User: What is this 94-residue minibinder aimed at, and how does it sit at the start?

Target sequence: MKKMKQVHLEDITRLLKEIQPLGNYEKDTPLYESGYVDSLTIFGRVLPELEKTYGIKVEPPELIPENFETPAAILKYLECKLS

Starting binder: MSREELSELIDRLIEWLEEFRKLVRREIRRKRSEELERLEKRVEAAQKAAKKLRKKFDDEELEEIIKELDAQVKPVIIAFSAFNRIVAAEDADD

Modelled complex:
Amino acid sequence: MKKMKQVHLEDITRLLKEIQPLGNYEKDTPLYESGYVDSLTIFGRVLPELEKTYGIKVEPPELIPENFETPAAILKYLECKLS
Amino acid sequence: MSREELSELIDRLIEWLEEFRKLVRREIRRKRSEELERLEKRVEAAQKAAKKLRKKFDDEELEEIIKELDAQVKPVIIAFSAFNRIVAAEDADD
């Protein structure tokens, strides 16, 4: 029986590293302020990959800085969507 | 980003803005607010700009498409945050 999808911080940082390899991603790295990713990258690459990988749909009111500003924030958001 | 990825992103943006406009309009009907009305107009303008970019997509250079799209996405994310704050403030008044 297939295990329920679990998300770990390493999964998030690995995804970000694949999208922008020059970045250094830790749990509290400020993704926008660091310059590694911008709004277009979040909307156009990060979101679709999360939706595909975890079988979720990100609703418009959920696309806010609090949910996507750091890898830890993304992890927490995904944990809520998957619970 | 490839031209194909940008094409899909524009379509996604148009859909997201339509969904967002519906949410804002519903909230305006529940509790009319000058802030919500201004927000709805900003979202409508953003959707119109995205549709215009969609129409000229094949005629634009890739670098220009990226620049225009980035300029449209950032204000939309800020608008989502503004919407959430307005609704939360309105609910707290009750």
């Amino acid at each position: 029986m297939k295990k329920m999808k679990q998300v770990h911080l390493e999964d998030i940082t690995r995804l970000l590293k694949e999208i922008q390899p020059l970045g250094n991603y830790e749990k509290d790295t400020p993704l926008y302020e660091s310059g590694y990713v911008d709004s277009l990258t979040i909307f156009g690459r990060v979101l679709p990959e999360l939706e595909k990988t975890y079988g979720i749909k990100v609703e418009p009111p959920e696309l806010i800085p609090e949910n996507f500003e750091t890898p830890a924030a993304i992890l927490k958001y995904l944990e809520c969507k998957l619970s | 980003m490839s031209r194909e990825e940008l094409s899909e992103l524009i379509d996604r943006l148009i859909e997201w803005l339509e969904e967002f406009r519906k949410l804002v309009r519903r909230e305006i009907r529940r509790k009319r607010s000058e802030e919500l009305e201004r927000l709805e107009k900003r979202v409508e303008a953003a959707q119109k700009a995205a549709k215009k970019l969609r129409k000229k997509f094949d005629d634009e250079e890739l670098e220009e498409i990226i620049k225009e799209l980035d300029a449209q996405v950032k204000p939309v994310i800020i608008a989502f945050s503004a919407f959430n704050r307005i609704v939360a403030a309105e609910d707290a008044d009750d």

Reply: The target is D-alanine--poly(phosphoribitol) ligase subunit 2 from a Lachnospiraceae bacterium, and the starting binder has no reliable placement on it. Every structure and binding effect here is computed rather than measured.

User: Binder Phe80, in helix 3, has no definable contacts yet. Does Phe80→Met enhance binding?

Reply: Yes, it is predicted to, and this mutant becomes the baseline. The binder now docks, with Met80 against target Pro60 and Leu63. A flexible chain probably fits this nonpolar patch better than a rigid ring.

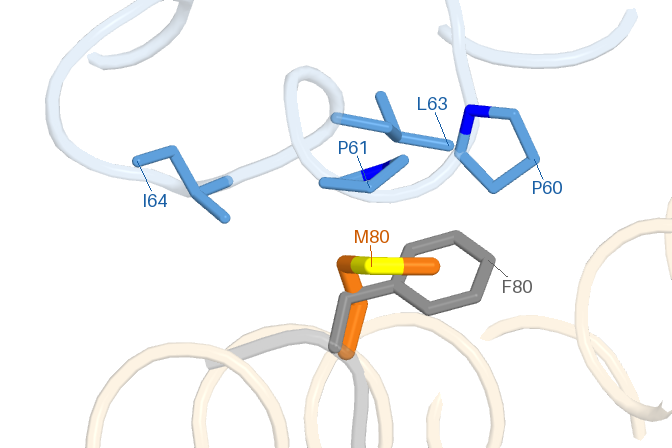
Phe80→Met near target Pro60 and Leu63, with the old side chain gray, the new one orange and target residues blue. Only one of the repeated predictions is pictured each time, with dashes for its possible hydrogen bonds; some don't hold up in repeat predictions, and the text doesn't count them.

User: Leu9, in helix 1, rests on target Leu40, Phe43 and Gly44. What verdict would you give Leu9→Met?

Reply: Neutral; predicted binding is flat, so Leu9 stays. Met9 keeps target Leu40 and Gly44 but leaves Phe43, apparently an even trade between similar hydrophobic residues.

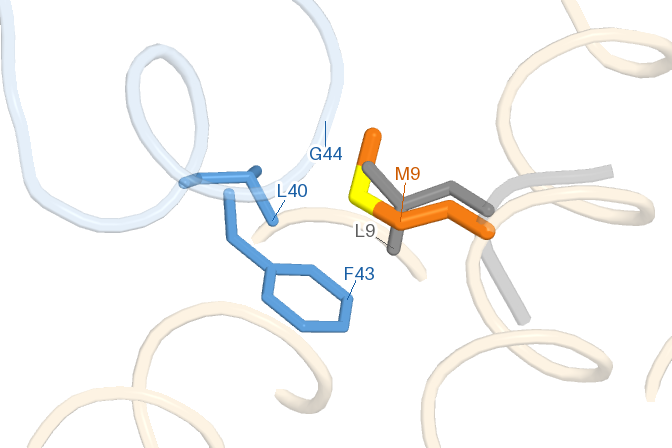
Leu9→Met beside target Leu40, Phe43 and Gly44.

User: Besides Leu9 on that patch, Leu13 touches target Phe43, and Ile77 meets target Ser39. Is Leu9→Gln + Leu13→Phe + Ile77→Tyr worth pursuing?

Reply: No, it is predicted to bind worse, and the docking becomes uncertain. Polar glutamine may suit the greasy patch poorly, or the rings may crowd it; the effects can't be separated.

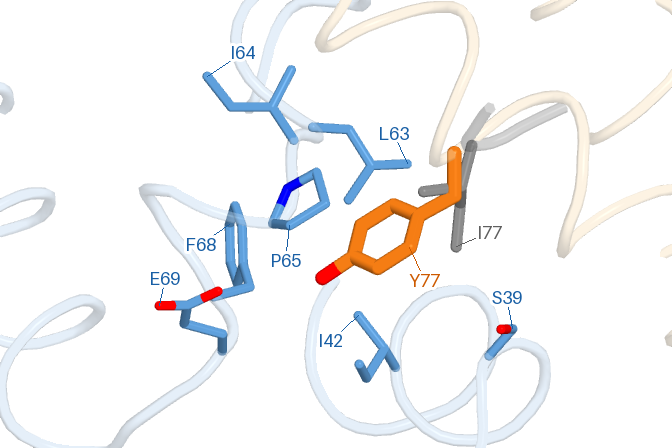
Ile77→Tyr with target Ser39, Leu63, Ile64 and Pro65.

User: Asp70, in helix 3, lies near the like charge of target Asp38. I only have budget for improvements. Does Asp70→Met qualify?

Reply: It doesn't; predicted binding goes down, with no dependable pose. Removing a repulsion sounds helpful, but a small polar residue may suit this spot better than a long nonpolar one.

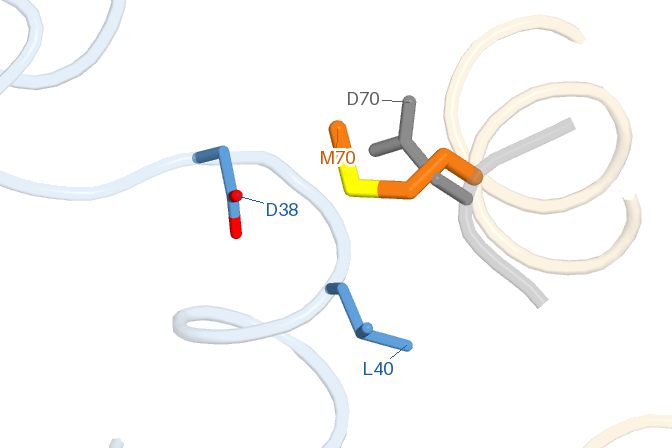
Asp70→Met near target Asp38 and Leu40.

User: Arg42, in helix 2, has no lasting contact. Lys74 grazes target Ser39, and Ser81 brushes target Ile64 and Pro65. Does Arg42→Ala + Lys74→Arg + Ser81→Lys make the association less stable?

Reply: Yes, the modelled association weakens, and the binder loses its defined position. Those marginal contacts don't explain why.

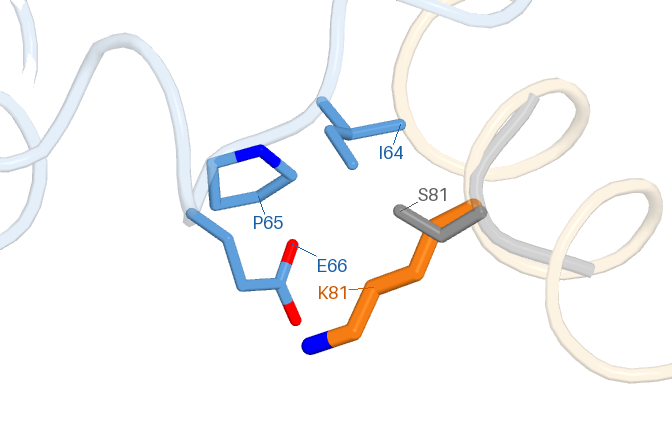
Ser81→Lys beside target Ile64, Pro65 and Glu66.

User: In helix 1, Leu13 touches target Phe43, while Trp16 covers target Phe43, Pro60 and Leu63. Does Leu13→Trp + Trp16→Leu enhance binding?

Reply: Yes, predicted binding improves, making this the baseline. Both new residues meet target Phe43, and Leu16 keeps target Pro60. Binder Phe83 gains target Pro61, while Arg12 loses its salt bridge to target Glu51 and Ile77 leaves target Ser39. Moving the big ring one turn along may seat the helix better, though neither substitution is tested alone.

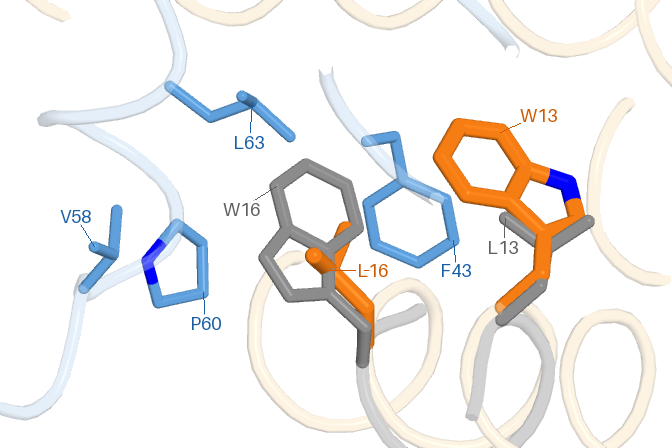
Leu13→Trp + Trp16→Leu with target Phe43, Pro60 and Leu63.

User: Leu9 still lies against target Leu40, Phe43 and Gly44. What is your verdict on Leu9→Lys?

Reply: Unfavourable; predicted binding falls sharply, and no clear pose remains. Burying a charge in a nonpolar patch is probably costly, and target Arg45 nearby may repel it.

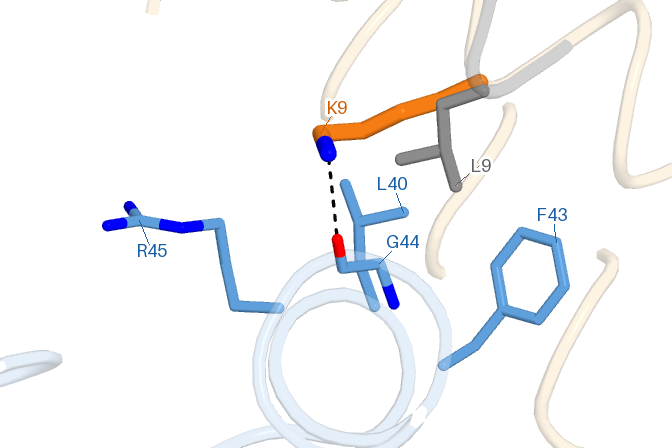
Leu9→Lys among target Leu40, Phe43, Gly44 and Arg45.

User: Glu5 forms a salt bridge with target Arg45, and Arg12 leans on target Phe43. Asp70, still near target Asp38, touches target Leu40 and hydrogen-bonds to its backbone. Is Glu5→Asp + Arg12→Pro + Asp70→Ser worth pursuing?

Reply: No, it is expected to bind worse. Asp5 and Pro12 hold no steady contacts, and Ser70 touches target Leu40 without the hydrogen bond. Binder Met1 gains target Leu40, but Phe20 and Phe83 leave target Pro60 and Pro61. Shorter reach and a helix-distorting proline could both contribute.

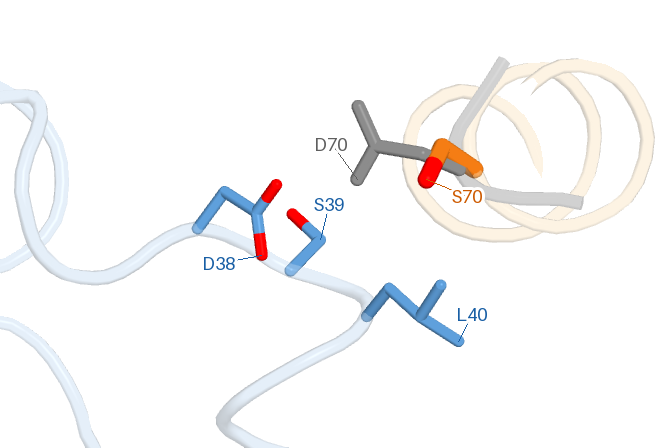
Asp70→Ser near target Asp38, Ser39 and Leu40.

User: Phe20, in helix 1, sits against target Pro60. Does Phe20→Val earn a place in my budget?

Reply: It doesn't; computed binding goes down, and the placement becomes unreliable. Aromatic rings stack well on proline, and valine is probably too short to substitute.

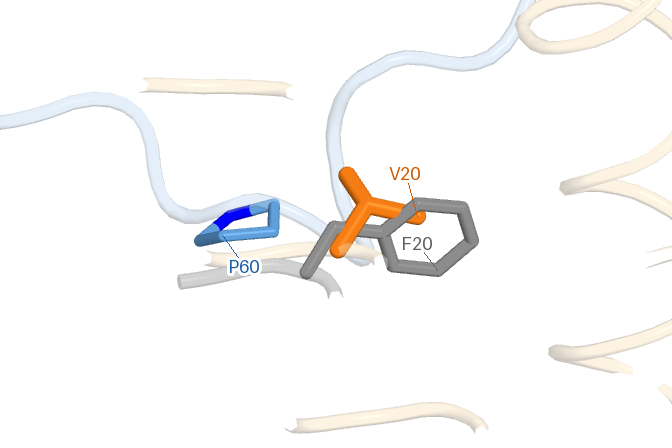
Phe20→Val beside target Pro60.

User: Take Glu5, paired with target Arg45, and Phe20 on target Pro60 again. Does Glu5→Asp + Phe20→Pro destabilize the association?

Reply: Yes, it is predicted to be much less stable, with no trustworthy docking. Proline removes the ring and probably disrupts helix 1, while aspartate may fall short of target Arg45.

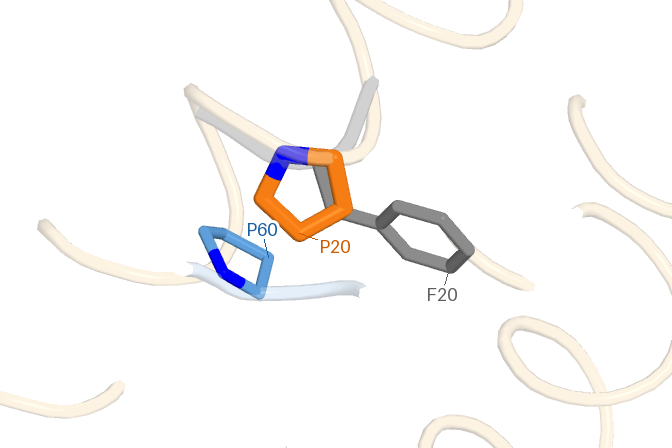
Phe20→Pro near target Pro60, with the mutant laid onto the earlier design's pose.

User: Back to Leu9, on target Leu40, Phe43 and Gly44. Does Leu9→Met enhance binding on the present baseline?

Reply: Yes, this time it is predicted to, and it joins the baseline. Met9 touches only target Gly44, so the contacts don't explain the gain. The neighbouring Trp13 and Leu16 may have changed what fits here.

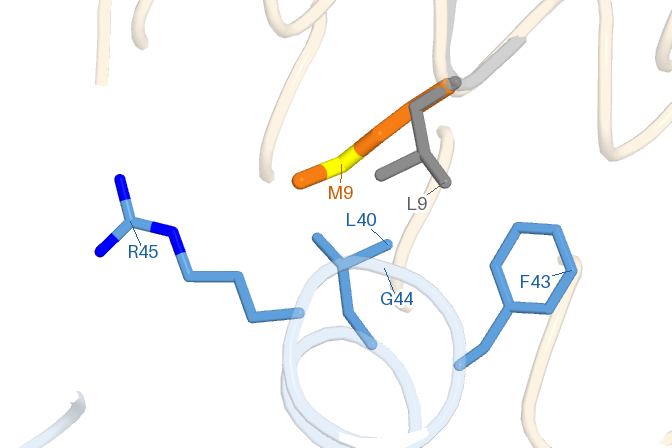
Leu9→Met with target Leu40, Phe43, Gly44 and Arg45.

User: Leu23 lies on target Pro60 and Pro61, binder Glu44 has no regular partner, and binder Ile66 skims target Leu40. What verdict for Leu23→Trp + Glu44→Lys + Ile66→Arg?

Reply: Unfavourable; predicted binding drops steeply. Trp23 keeps both prolines, and Lys44 stays unengaged. Arg66 forms a salt bridge with target Asp38, hydrogen-bonds to target Thr41 and presses on target Leu40. Binder Trp13 gains target Leu40 and Gly44, but Leu16 loses target Phe43 and Pro60, and Val73 loses target Ser39. The new contacts may pull the binder out of a better seat.

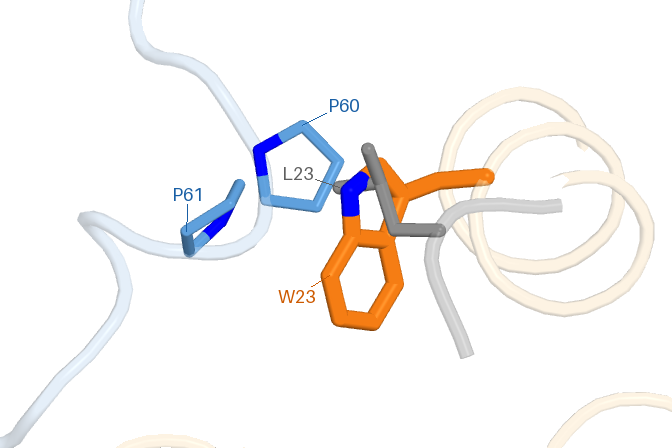
Leu23→Trp beside target Pro60 and Pro61.

User: Arg12 now touches target Phe43 and Pro48 and hydrogen-bonds to the Phe43 backbone. Leu23 covers target Pro60 and Pro61, and Ile77 meets target Leu63 and Pro65. Is Arg12→Lys + Leu23→Tyr + Ile77→Met worth pursuing?

Reply: Yes, it is predicted to bind far better and becomes the baseline. Tyr23 keeps the prolines and hydrogen-bonds to target Glu59, Met77 adds target Ile64, and Lys12 only grazes target Phe43. Binder Ser81 settles on target Ile64 and hydrogen-bonds to target Glu66, while Leu16 leaves target Pro60. A closer fit along this stretch of the target plausibly helps, but no single substitution can take the credit.

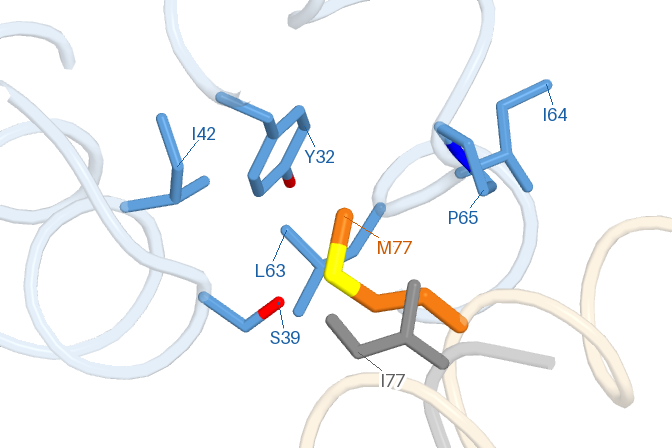
Ile77→Met with target Leu63, Ile64 and Pro65.

User: Arg3 makes no sustained contact, and Lys74 just brushes target Ser39. Does Arg3→Asp + Lys74→Arg qualify for my budget?

Reply: It doesn't; predicted binding goes far down. Asp3 stays unengaged, and Arg74 lies against target Tyr32 and Pro65, but binder Glu5 loses its salt bridge to target Arg45. That loss may matter, though either substitution could be responsible.

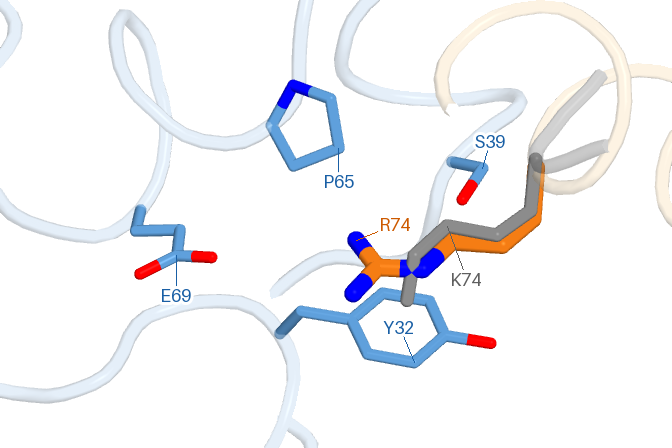
Lys74→Arg near target Tyr32, Ser39 and Pro65.

User: Met77 nestles against target Leu63, Ile64 and Pro65. Does Met77→Gln make the association less stable?

Reply: Yes, the modelled association weakens. Gln77 keeps target Pro65 and hydrogen-bonds to target Tyr32 and the Leu63 backbone, but the packing on Leu63 and Ile64 goes, as does binder Ser81's bond to target Glu66. With side chains so similar in size, this suggests hydrophobic packing is worth more here than polar bonds.

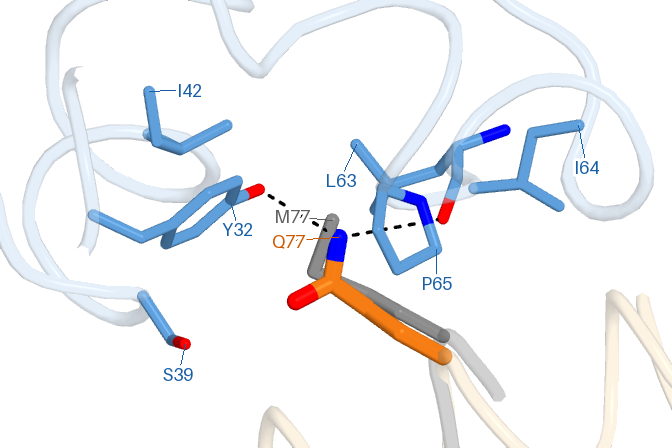
Met77→Gln among target Tyr32, Leu63, Ile64 and Pro65.

User: Tyr23 covers target Pro60 and Pro61 and bonds to target Glu59. Ser81 touches target Ile64 and bonds to target Glu66. Does Tyr23→Trp + Ser81→Lys enhance binding?

Reply: No, predicted binding is reduced. Trp23 keeps the prolines but loses target Glu59. Lys81 keeps target Ile64 and forms a salt bridge with target Glu66, and binder Leu16 gains target Leu63. The missing hydroxyl or the longer lysine could be the cost.

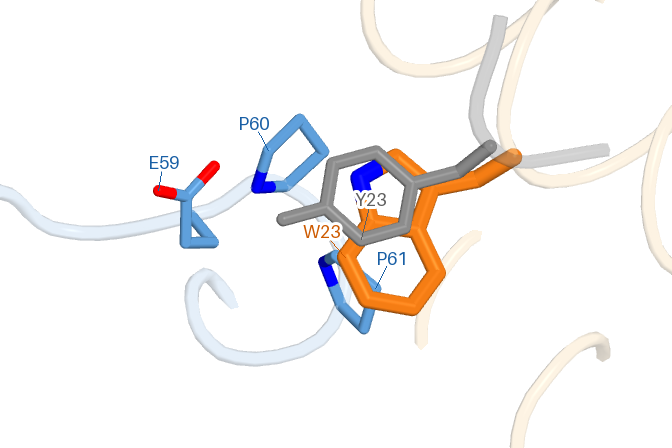
Tyr23→Trp beside target Glu59, Pro60 and Pro61.

User: Met77 sits on target Leu63, Ile64 and Pro65, Ser81 meets target Ile64 and Glu66, and Ala89 has no steady partner. Your verdict on Met77→Leu + Ser81→Lys + Ala89→Ile?

Reply: Unfavourable; computed binding falls a long way. Leu77 holds only target Leu63, Lys81 pairs with target Glu66 but leaves Ile64, and Ile89 stays unengaged. Binder Met9 gains target Leu40 and Asn84 gains target Pro61, while Glu5 loses target Arg45. Leucine may lack methionine's reach, though the other substitutions cloud that reading.

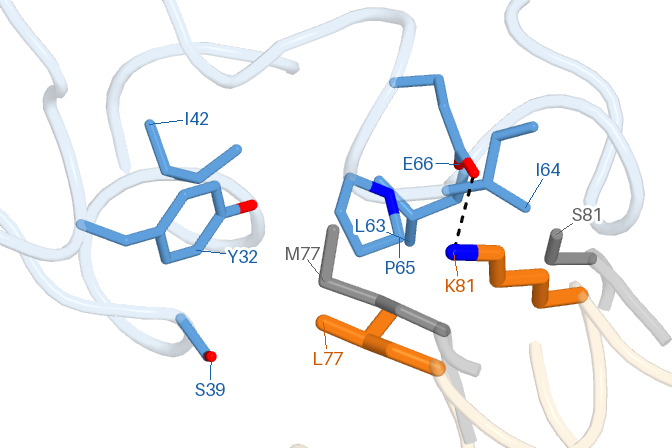
Met77→Leu + Ser81→Lys with target Leu63, Ile64, Pro65 and Glu66.

User: With Lys74 skimming target Ser39 and Met77 on target Leu63, Ile64 and Pro65, is Lys74→Arg + Met77→Leu worth pursuing?

Reply: No, it is predicted to bind much worse. Arg74 still only skims target Ser39, and Leu77 again keeps just target Leu63. Binder Met9 gains target Leu40, but Ser81 loses target Ile64 and Glu66. The repeated loss of packing points toward leucine, though every mutant with Arg74 has also fared worse.

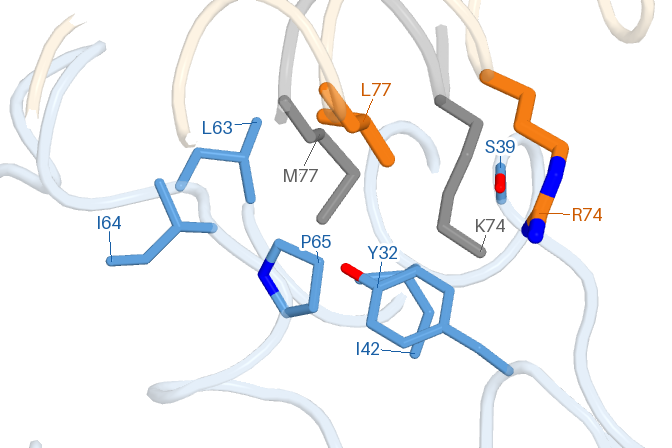
Lys74→Arg + Met77→Leu near target Ser39, Leu63, Ile64 and Pro65.

User: Ser81 touches target Ile64 and hydrogen-bonds to target Glu66. Does Ser81→Lys alone qualify for my budget?

Reply: It doesn't; predicted binding goes down, although Lys81 touches both residues and forms a salt bridge with Glu66. Perhaps compact serine lets helix 3 sit closer. This substitution could also account for the decline when it is paired with Tyr23→Trp.

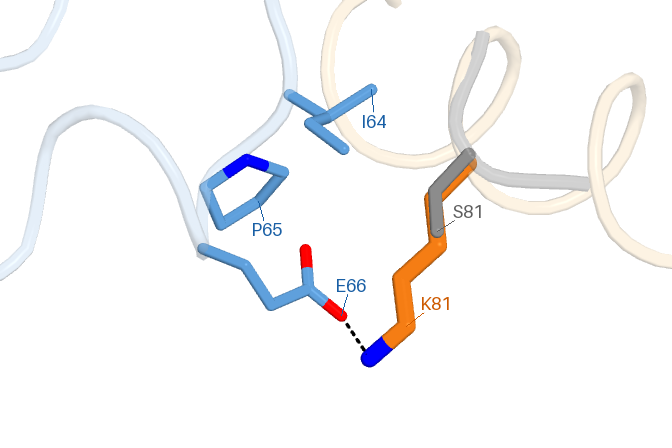
Ser81→Lys with target Ile64, Pro65 and Glu66.

User: Which design comes out best, and what does this target want?

Reply: The best carries Leu9→Met + Arg12→Lys + Leu13→Trp + Trp16→Leu + Leu23→Tyr + Ile77→Met + Phe80→Met. It has a confidently modelled interface and is predicted to bind far better than the start.

Its sequence: MSREELSEMIDKWIELLEEFRKYVRREIRRKRSEELERLEKRVEAAQKAAKKLRKKFDDEELEEIIKELDAQVKPVMIAMSAFNRIVAAEDADD

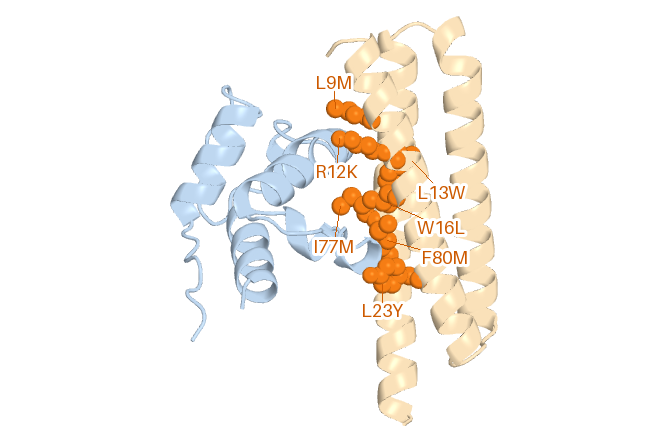
The final complex, with the target pale blue, the binder pale orange and side chains that differ from the start as orange spheres.

The predictions favor hydrophobic packing from binder helices 1 and 3. Met9, Trp13 and Leu16 cover target Phe43 and Gly44, while Leu69 and Val73 meet target Leu40 and Ser39. Aromatic rings at binder positions 20, 23 and 83 lie on target Pro60 and Pro61, and flexible methionines at 77 and 80 fit the stretch from target Pro60 to Pro65.

Polar residues frame this core: binder Glu5 pairs with target Arg45, Tyr23 with target Glu59, and Ser81 with target Glu66. Asn84 bonds to the backbone of target Pro61, and Asp70 to that of target Ser39 and Leu40, despite the nearby like charge.

The predictions disfavor a charge at binder position 9, a small side chain at 20, methionine at 70, glutamine at 77 and lysine at 81. Less certainly, since they appear only in combinations, they argue against leucine at 77, arginine at 74 and prolines in helix 1. Above all, they discourage trading close hydrophobic packing for an extra salt bridge or hydrogen bond.